The target is a protein from Woeseia annotated as containing a type II secretion system GspG C-terminal domain. The site spans its N-terminal helix and a set of nearby β-strands, which offer aromatic and aliphatic side chains interspersed with polar ones.

Target sequence: MLNHRVVSRIVAIGFGLLLAMYSYQRITDPLPKEQRRQEEQVVMAAREILLSYVGRERTVDLVDPVAPDRKVGKVYIYPTDDGWQVSGHYRRDNEMRWHPWLMTLNKQHGLIALDVQDSSPDLVSIAAVDPVFTTK

The starting design is a 94-residue minibinder that meets this site through two helices and the loop between them.

Starting sequence: RRYLEGISEEKQDSLIFYFWIRYRQFLPYLRQQGADPDAPFESEEEVREELEEFMEFIAPDRDEILEIYDISEEELEEVKALFEEEFFEEVGSR

Folding the sequences together gives this model.
């Protein structure tokens, strides 16, 4: 009966506090250390998968997902009920443009879906035959 | 899609795509908080409230977005406004 969208007001009030508390727990609680290790494994899997699609013909720059000093192209990791969502940016060697991407992985780090914003003909061709890969 | 003058179309496409992928990450976040993001909206005001919550969700991205896309704060706000128009068309029609 109660519309979940009404809950949005409550979520909005607590949103900043939850983000701050979440970050705080990562510093002071052993559970965040285990989550960090888990996230590193997810990012390594995501990087390998991404390169197998976008790095076939040309070298690409990725943001190192475990290098906290990187200023550009951070990787974002969110756990889901069924696995992980990972996003970031990549750039082809010697190009100025960064391309955003979103990857959905299962709990075993297998690819469920990869979406990129990149109209390169080689990627369009891959998307035409591989249902988990979408380009725009 | 409507494009703003003064910002390349490719840059606008990439940034709007980025906002949409972050919205997809926002939905599982809402589920973890006990909300049901699949439930239909009851009003335009509920759509506005969700958009506002989403904008708060991505607010920490700001400095990185300015650097990655090489845009000014003013340009970012203009592209945000363009995204908001799409949001109302896409999400508000559910």
């Amino acid at each position: 009966m109660l519309n979940h969208r009404v809950v949005s007001r409550i979520v909005a009030i607590g949103f900043g506090l939850l983000l701050a508390m979440y970050s705080y727990q990562r510093i002071t609680d052993p559970l965040p250390k285990e989550q960090r290790r888990q996230e590193e494994q997810v990012v390594m899997a995501a990087r390998e998968i991404l390169l197998s699609y976008v790095g076939r013909e040309r070298t690409v720059d990725l943001v190192d997902p475990v290098a906290p000093d990187r200023k550009v192209g951070k990787v974002y990791i969110y756990p889901t009920d069924d696995g992980w969502q990972v996003s970031g940016h990549y750039r082809r060697d010697n190009e100025m443009r960064w391309h955003p991407w979103l990857m959905t992985l299962n709990k075993q780090h297998g690819l469920i879906a990869l979406d990129v914003q990149d109209s390169s003909p080689d990627l369009v061709s891959i998307a035409a035959v591989d249902p988990v890969f979408t380009t725009k | 899609r409507r494009y703003l003058e003064g910002i390349s179309e490719e840059k606008q496409d990439s940034l709007i795509f980025y906002f949409w992928i972050r919205y997809r990450q926002f939905l599982p976040y809402l589920r973890q908080q006990g909300a049901d993001p699949d439930a239909p909206f009851e009003s335009e005001e509920e759509v506005r409230e969700e958009l506002e919550e989403f904008m708060e969700f991505i607010a920490p991205d700001r400095d990185e977005i300015l650097e990655i896309y090489d845009i000014s704060e003013e340009e970012l706000e203009e592209v945000k406004a363009l995204f908001e128009e799409e949001f109302f068309e896409e999400v508000g029609s559910r």

None of these binders has been made or tested, and all structures and binding effects are computed. Each variant makes one change to the binder and is compared with the incumbent, the best design so far.

## Variant 1: Phe17→Trp

Phe17→Trp, in the binder's first helix, is predicted to be deleterious. The original phenyl ring nestles against the target's Pro100, Asp115, Val116, Gln117 and Lys136. Tryptophan may be too bulky here, though the variant cannot be placed reliably enough to tell.

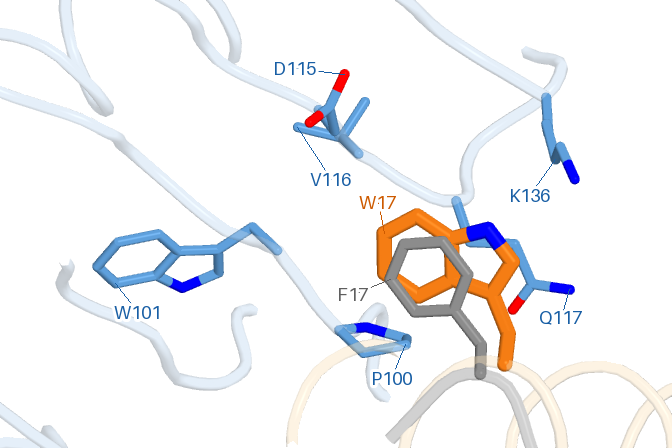
Phe17→Trp near target Pro100, Trp101, Val116 and Gln117, with the old side chain in gray, the new one in orange and target residues in blue. Only one of the repeated predictions is pictured each time, with dashes for its possible hydrogen bonds; the text counts only contacts that most of the models share.

## Variant 2: Phe17→Met

With Phe17→Met, the design is predicted to bind worse. Methionine is hydrophobic, but its flexible chain lacks the flat face that phenylalanine presents to the target's Pro100 and Val116. The binding geometry is uncertain, so a need for that shape is only an inference.

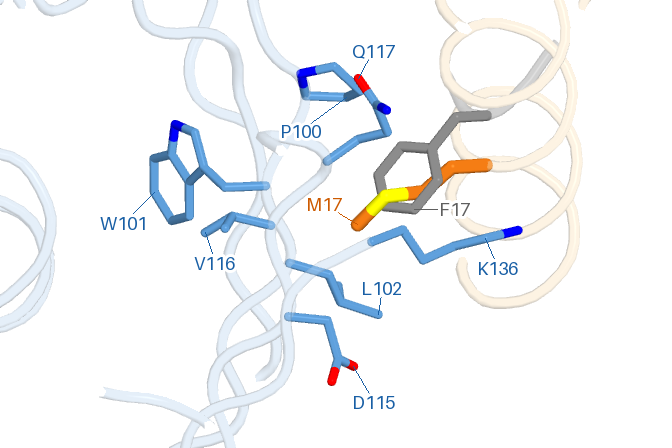
Phe17→Met with target Pro100, Leu102, Val116 and Gln117.

## Variant 3: Gln25→Asn

Gln25→Asn, also in the first helix, is predicted to be neutral. Glutamine lies against the target's Tyr78 and Leu102 and hydrogen-bonds to Ser87. Asparagine, one carbon shorter, keeps only Tyr78, suggesting that the other contacts add little. The incumbent stays.

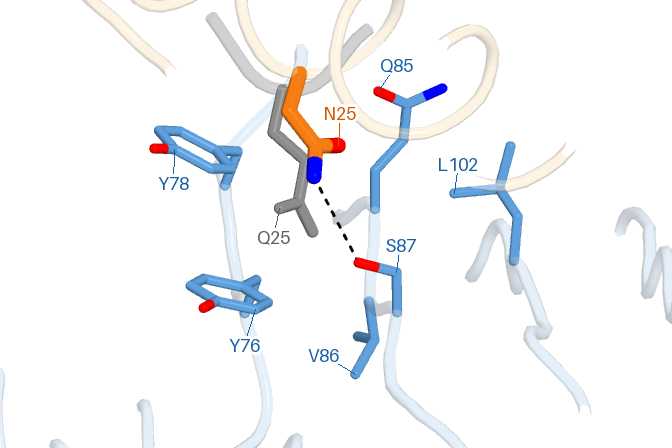
Gln25→Asn with target Tyr78, Ser87 and Leu102.

## Variant 4: Phe17→Asn

Phe17→Asn is predicted to diminish binding sharply. A small polar amide would cover much less of the surface around the target's Pro100 and Val116, and it costs more to remove from water. That is a plausible explanation, although no dependable model of the complex emerges.

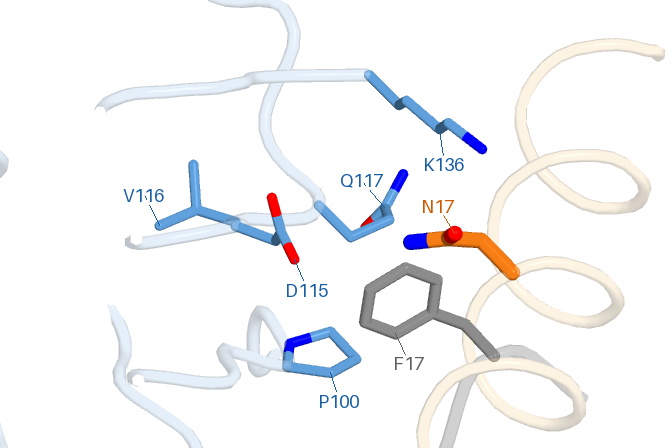
Phe17→Asn with target Pro100, Asp115, Val116 and Gln117.

## Variant 5: Gln33→Leu

Gln33→Leu, at the end of the first helix, is predicted to boost binding. Glutamine has no consistent partner, whereas leucine grazes Ala12 and Gly16 on the target's helix. These small residues leave a nonpolar surface that probably suits leucine, though the contact is light. Elsewhere, binder Tyr69 settles against target His89. This variant becomes the incumbent.

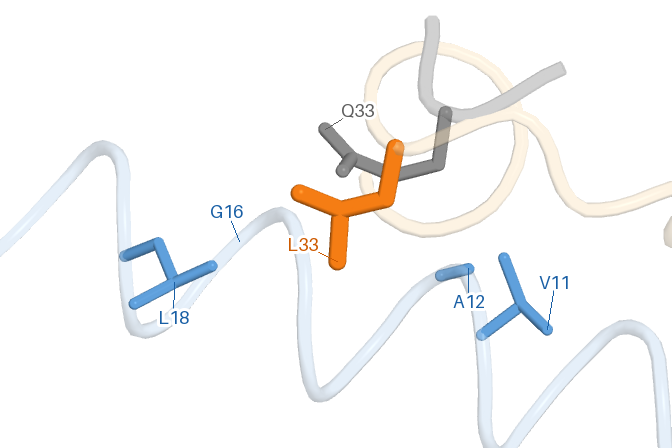
Gln33→Leu with target Val11, Ala12, Gly16 and Leu18.

## Variant 6: Glu10→Lys

Binding is predicted to be about the same with Glu10→Lys. Both side chains rest against the target's Arg97 from the first helix, while binder Tyr69 loses its packing with target His89. Glutamate forms a salt bridge with Arg97 in the starting design but not in the incumbent, which may explain why reversing the charge is tolerated. The change is not kept.

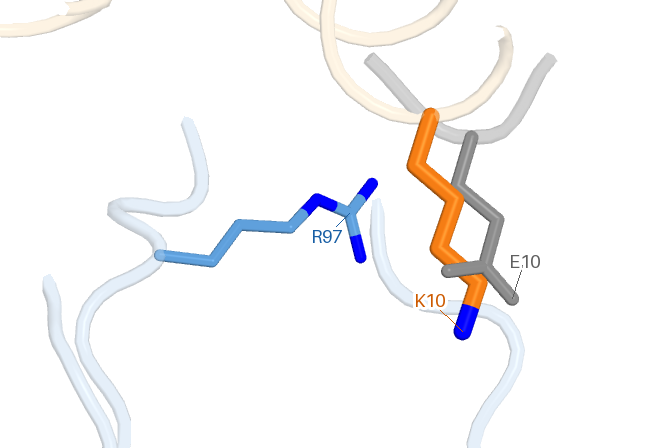
Glu10→Lys beside target Arg97.

## Variant 7: Phe17→Trp

Phe17→Trp, now on the Leu33 background, is predicted to bind far more weakly. Tryptophan touches the same target residues as phenylalanine, including Pro100 and Val116, while binder Arg24 loses its contact with target Leu102. The larger ring may disturb the helix's fit, but the contacts alone do not explain so large a penalty.

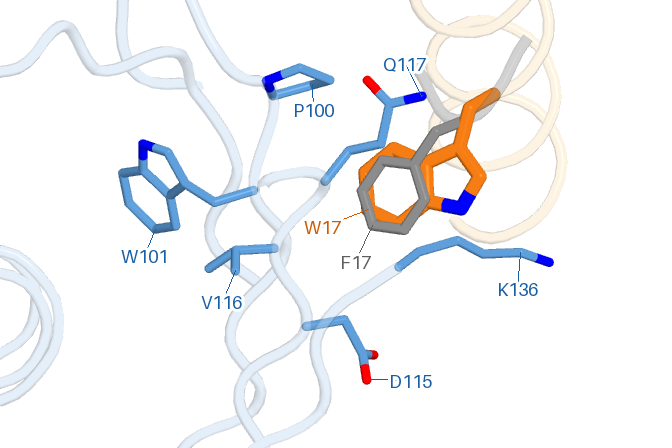
Phe17→Trp with target Pro100, Trp101, Asp115, Val116, Gln117 and Lys136.

## Variant 8: Pro28→Thr

Pro28→Thr is predicted to bind much more tightly. Proline, sitting within the first helix, leans on the target's Thr80. Threonine instead fits against target Gln85 and hydrogen-bonds to it. It also restores the backbone NH that proline lacks, so the gain could reflect both a new polar contact and a more regular helix. Thr28 joins Leu33 in the incumbent.

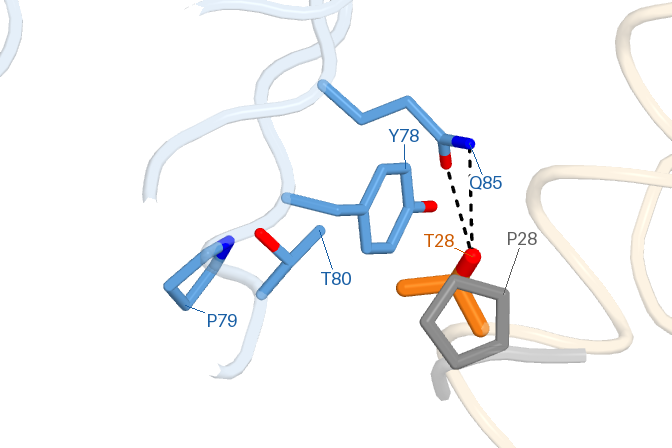
Pro28→Thr with target Tyr78, Pro79, Thr80 and Gln85.

## Variant 9: Ile68→Pro

Ile68→Pro, in the second helix, is predicted to be strongly deleterious. Isoleucine supplies a branched hydrophobic surface to the target's His89 and Trp98. Proline could both reduce that packing and distort the helix, but the variant's position on the target is too uncertain to separate these effects.

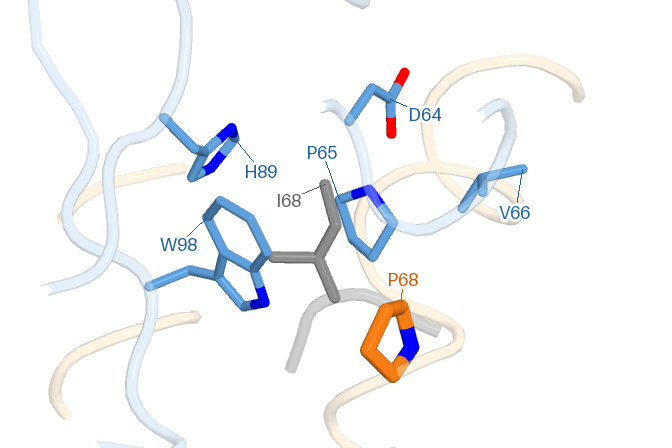
Ile68→Pro near target His89 and Trp98, with the variant laid onto the earlier design's pose.

## Variant 10: Asp36→Asn

For Asp36→Asn, in the connecting loop, the predicted effect is neutral. Aspartate makes a backbone hydrogen bond with the target's Ser8, while asparagine has no lasting contact. Binder Glu64 also loses its hydrogen bond to target Tyr76. Neither bond appears essential, and the incumbent is unchanged.

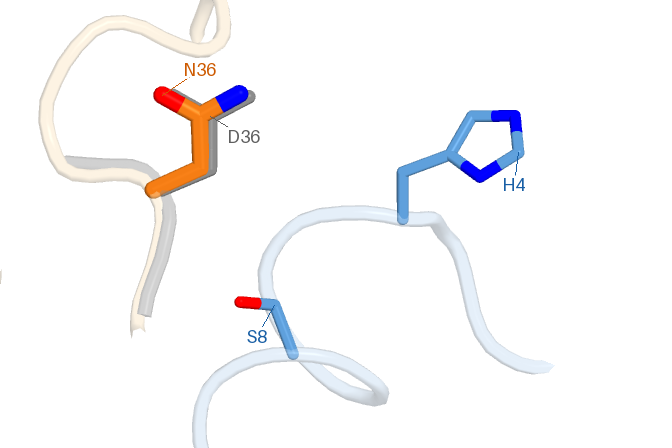
Asp36→Asn with target His4 and Ser8.

## Variant 11: Phe41→Ala

Phe41→Ala is predicted to bind about as well as the incumbent. This loop phenylalanine lies against the target's Arg5, which alanine does not reach. Binder Pro37 and Ala39 lose their backbone hydrogen bonds to Arg5 as well, so the loop's hold on that arginine seems to matter little. Phe41 stays.

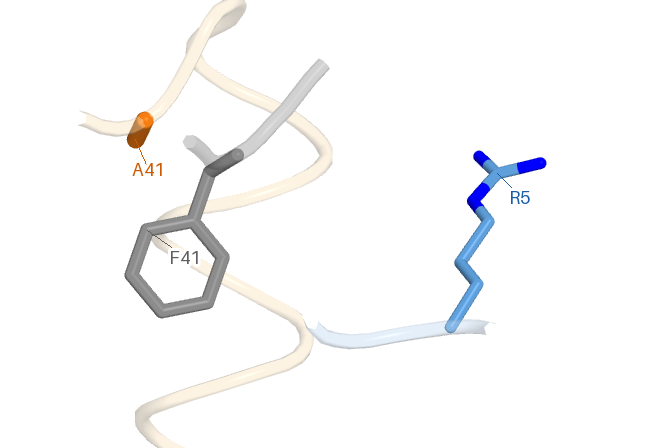
Phe41→Ala beside target Arg5.

## Variant 12: Glu45→Ala

Glu45→Ala, early in the second helix, is predicted to leave binding essentially unchanged. Neither residue engages the target consistently, which fits that result. Nearby, binder Pro37 and Ala39 lose contacts with target Arg5, and binder Glu46 loses its hydrogen bond to target Asn3, at no evident cost. The incumbent stands.

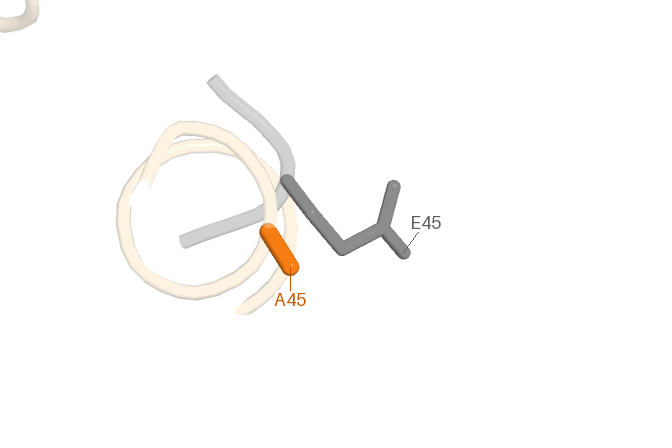
Glu45→Ala, with no target residue close enough to be drawn.

## Variant 13: Ala35→Asn

The loop change Ala35→Asn is predicted to diminish binding. Alanine brushes the target's Ser8, Arg9 and Ala12, whereas asparagine finds no stable partner. Binder Ile21 also loses contact with target Trp101, and the loop's hold on target Arg5 loosens. Since neutral variants shed those Arg5 contacts too, a likelier cause is that the larger, polar residue sits poorly beside the target's helix.

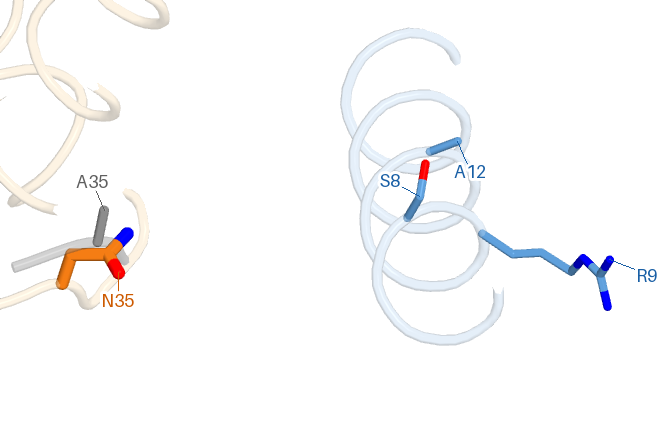
Ala35→Asn with target Ser8, Arg9 and Ala12.

## Variant 14: Glu46→Arg

Glu46→Arg is predicted to be neutral. From the second helix, glutamate hydrogen-bonds to the target's Asn3 and touches Val6. Arginine lies against target His4 instead, and binder Pro37 and Ala39 let go of target Arg5. This edge of the interface apparently accepts either charge, and the incumbent keeps glutamate.

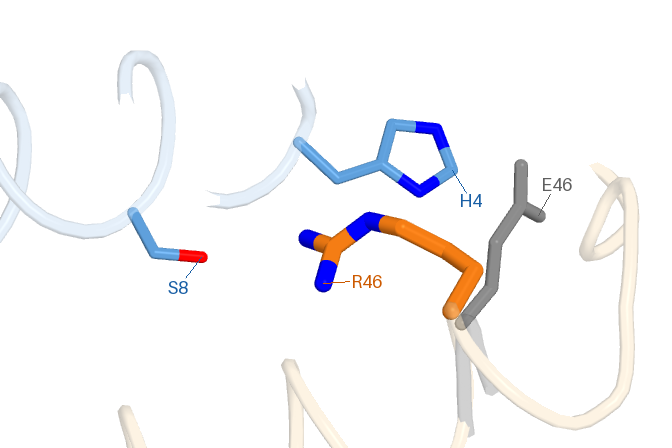
Glu46→Arg with target His4 and Ser8, the old binder laid onto the new pose.

## Variant 15: Thr28→Ala

With Thr28→Ala, the design is predicted to bind more weakly. Alanine only skims the target's Thr80 and Gln85, giving up threonine's hydrogen bond and close fit with Gln85. Alanine is an excellent helix former, so this suggests that threonine's side chain contributes something beyond the removal of proline.

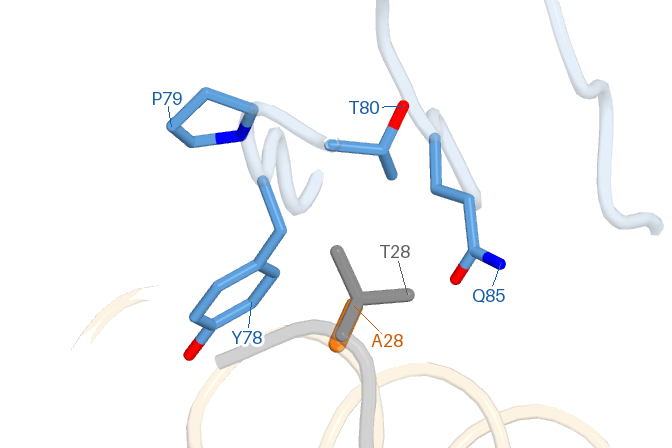
Thr28→Ala with target Tyr78, Pro79, Thr80 and Gln85.

## Variant 16: Gln32→Glu

Gln32→Glu, late in the first helix, is predicted to bind worse. Glutamine hydrogen-bonds to the backbone of the target's Pro79, while glutamate merely touches that residue. Proline's backbone can only accept a hydrogen bond, so replacing an amide donor with a carboxylate probably leaves two acceptors facing each other.

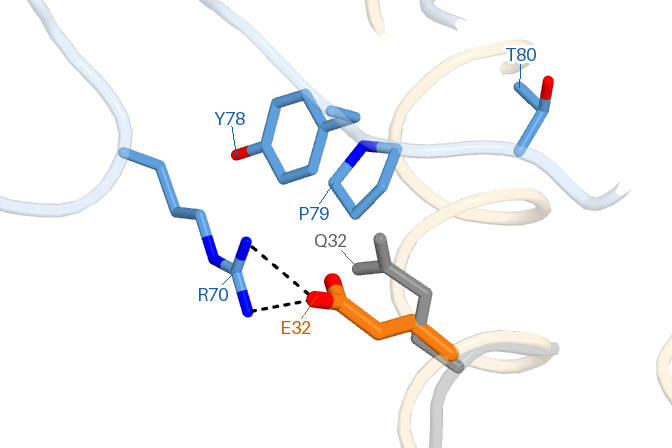
Gln32→Glu with target Arg70, Tyr78, Pro79 and Thr80.

## Variant 17: Leu30→Gln

Leu30→Gln, in the first helix, is predicted to make little difference to binding. Leucine makes glancing contact with the target's Arg9, and glutamine turns this into a hydrogen bond. Meanwhile binder Glu50 loses its salt bridge with target Arg5, so the gain and loss may cancel. The change is not carried forward.

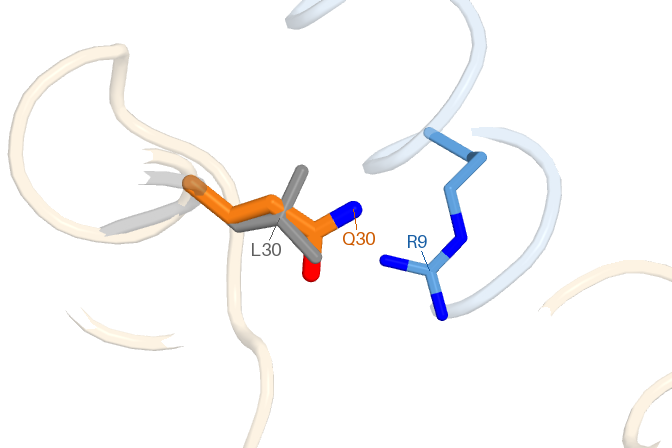
Leu30→Gln beside target Arg9.

## What this target wants

The best design carries Gln33→Leu and Pro28→Thr. It is predicted to bind far better than the starting design, and its modelled interface is confident.

Final sequence: RRYLEGISEEKQDSLIFYFWIRYRQFLTYLRQLGADPDAPFESEEEVREELEEFMEFIAPDRDEILEIYDISEEELEEVKALFEEEFFEEVGSR

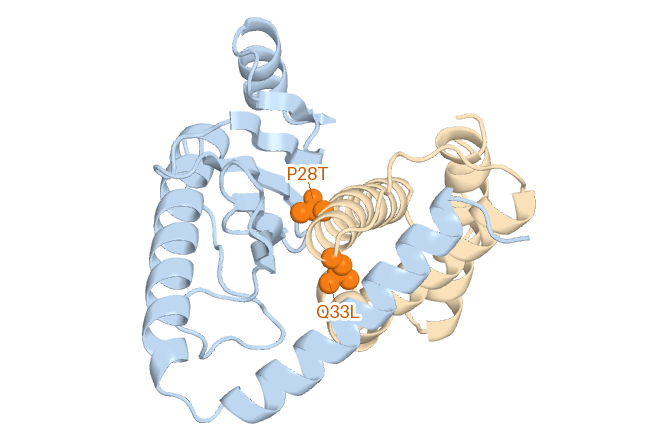
The final complex, with the target in pale blue, the binder in pale orange and the side chains that differ from the start as orange spheres.

The predictions favor a first helix that combines fitted hydrophobic groups with well-placed hydrogen bonds. Binder position 17 prefers phenylalanine against the target's Pro100 and Val116. Position 28 favors threonine paired with target Gln85, position 32 a glutamine donating to the backbone of target Pro79, and position 33 a leucine beside target Ala12. In the second helix, Ile68 is worth keeping against target His89 and Trp98, and in the loop, small Ala35 fares better than asparagine.

The changes tried at binder positions 10, 25, 30, 36, 41, 45 and 46 are predicted to be tolerated, even where they reverse a charge or remove a hydrogen bond. What the predictions disfavor is tryptophan, methionine or asparagine at 17, proline or alanine at 28, glutamate at 32, asparagine at 35 and proline at 68.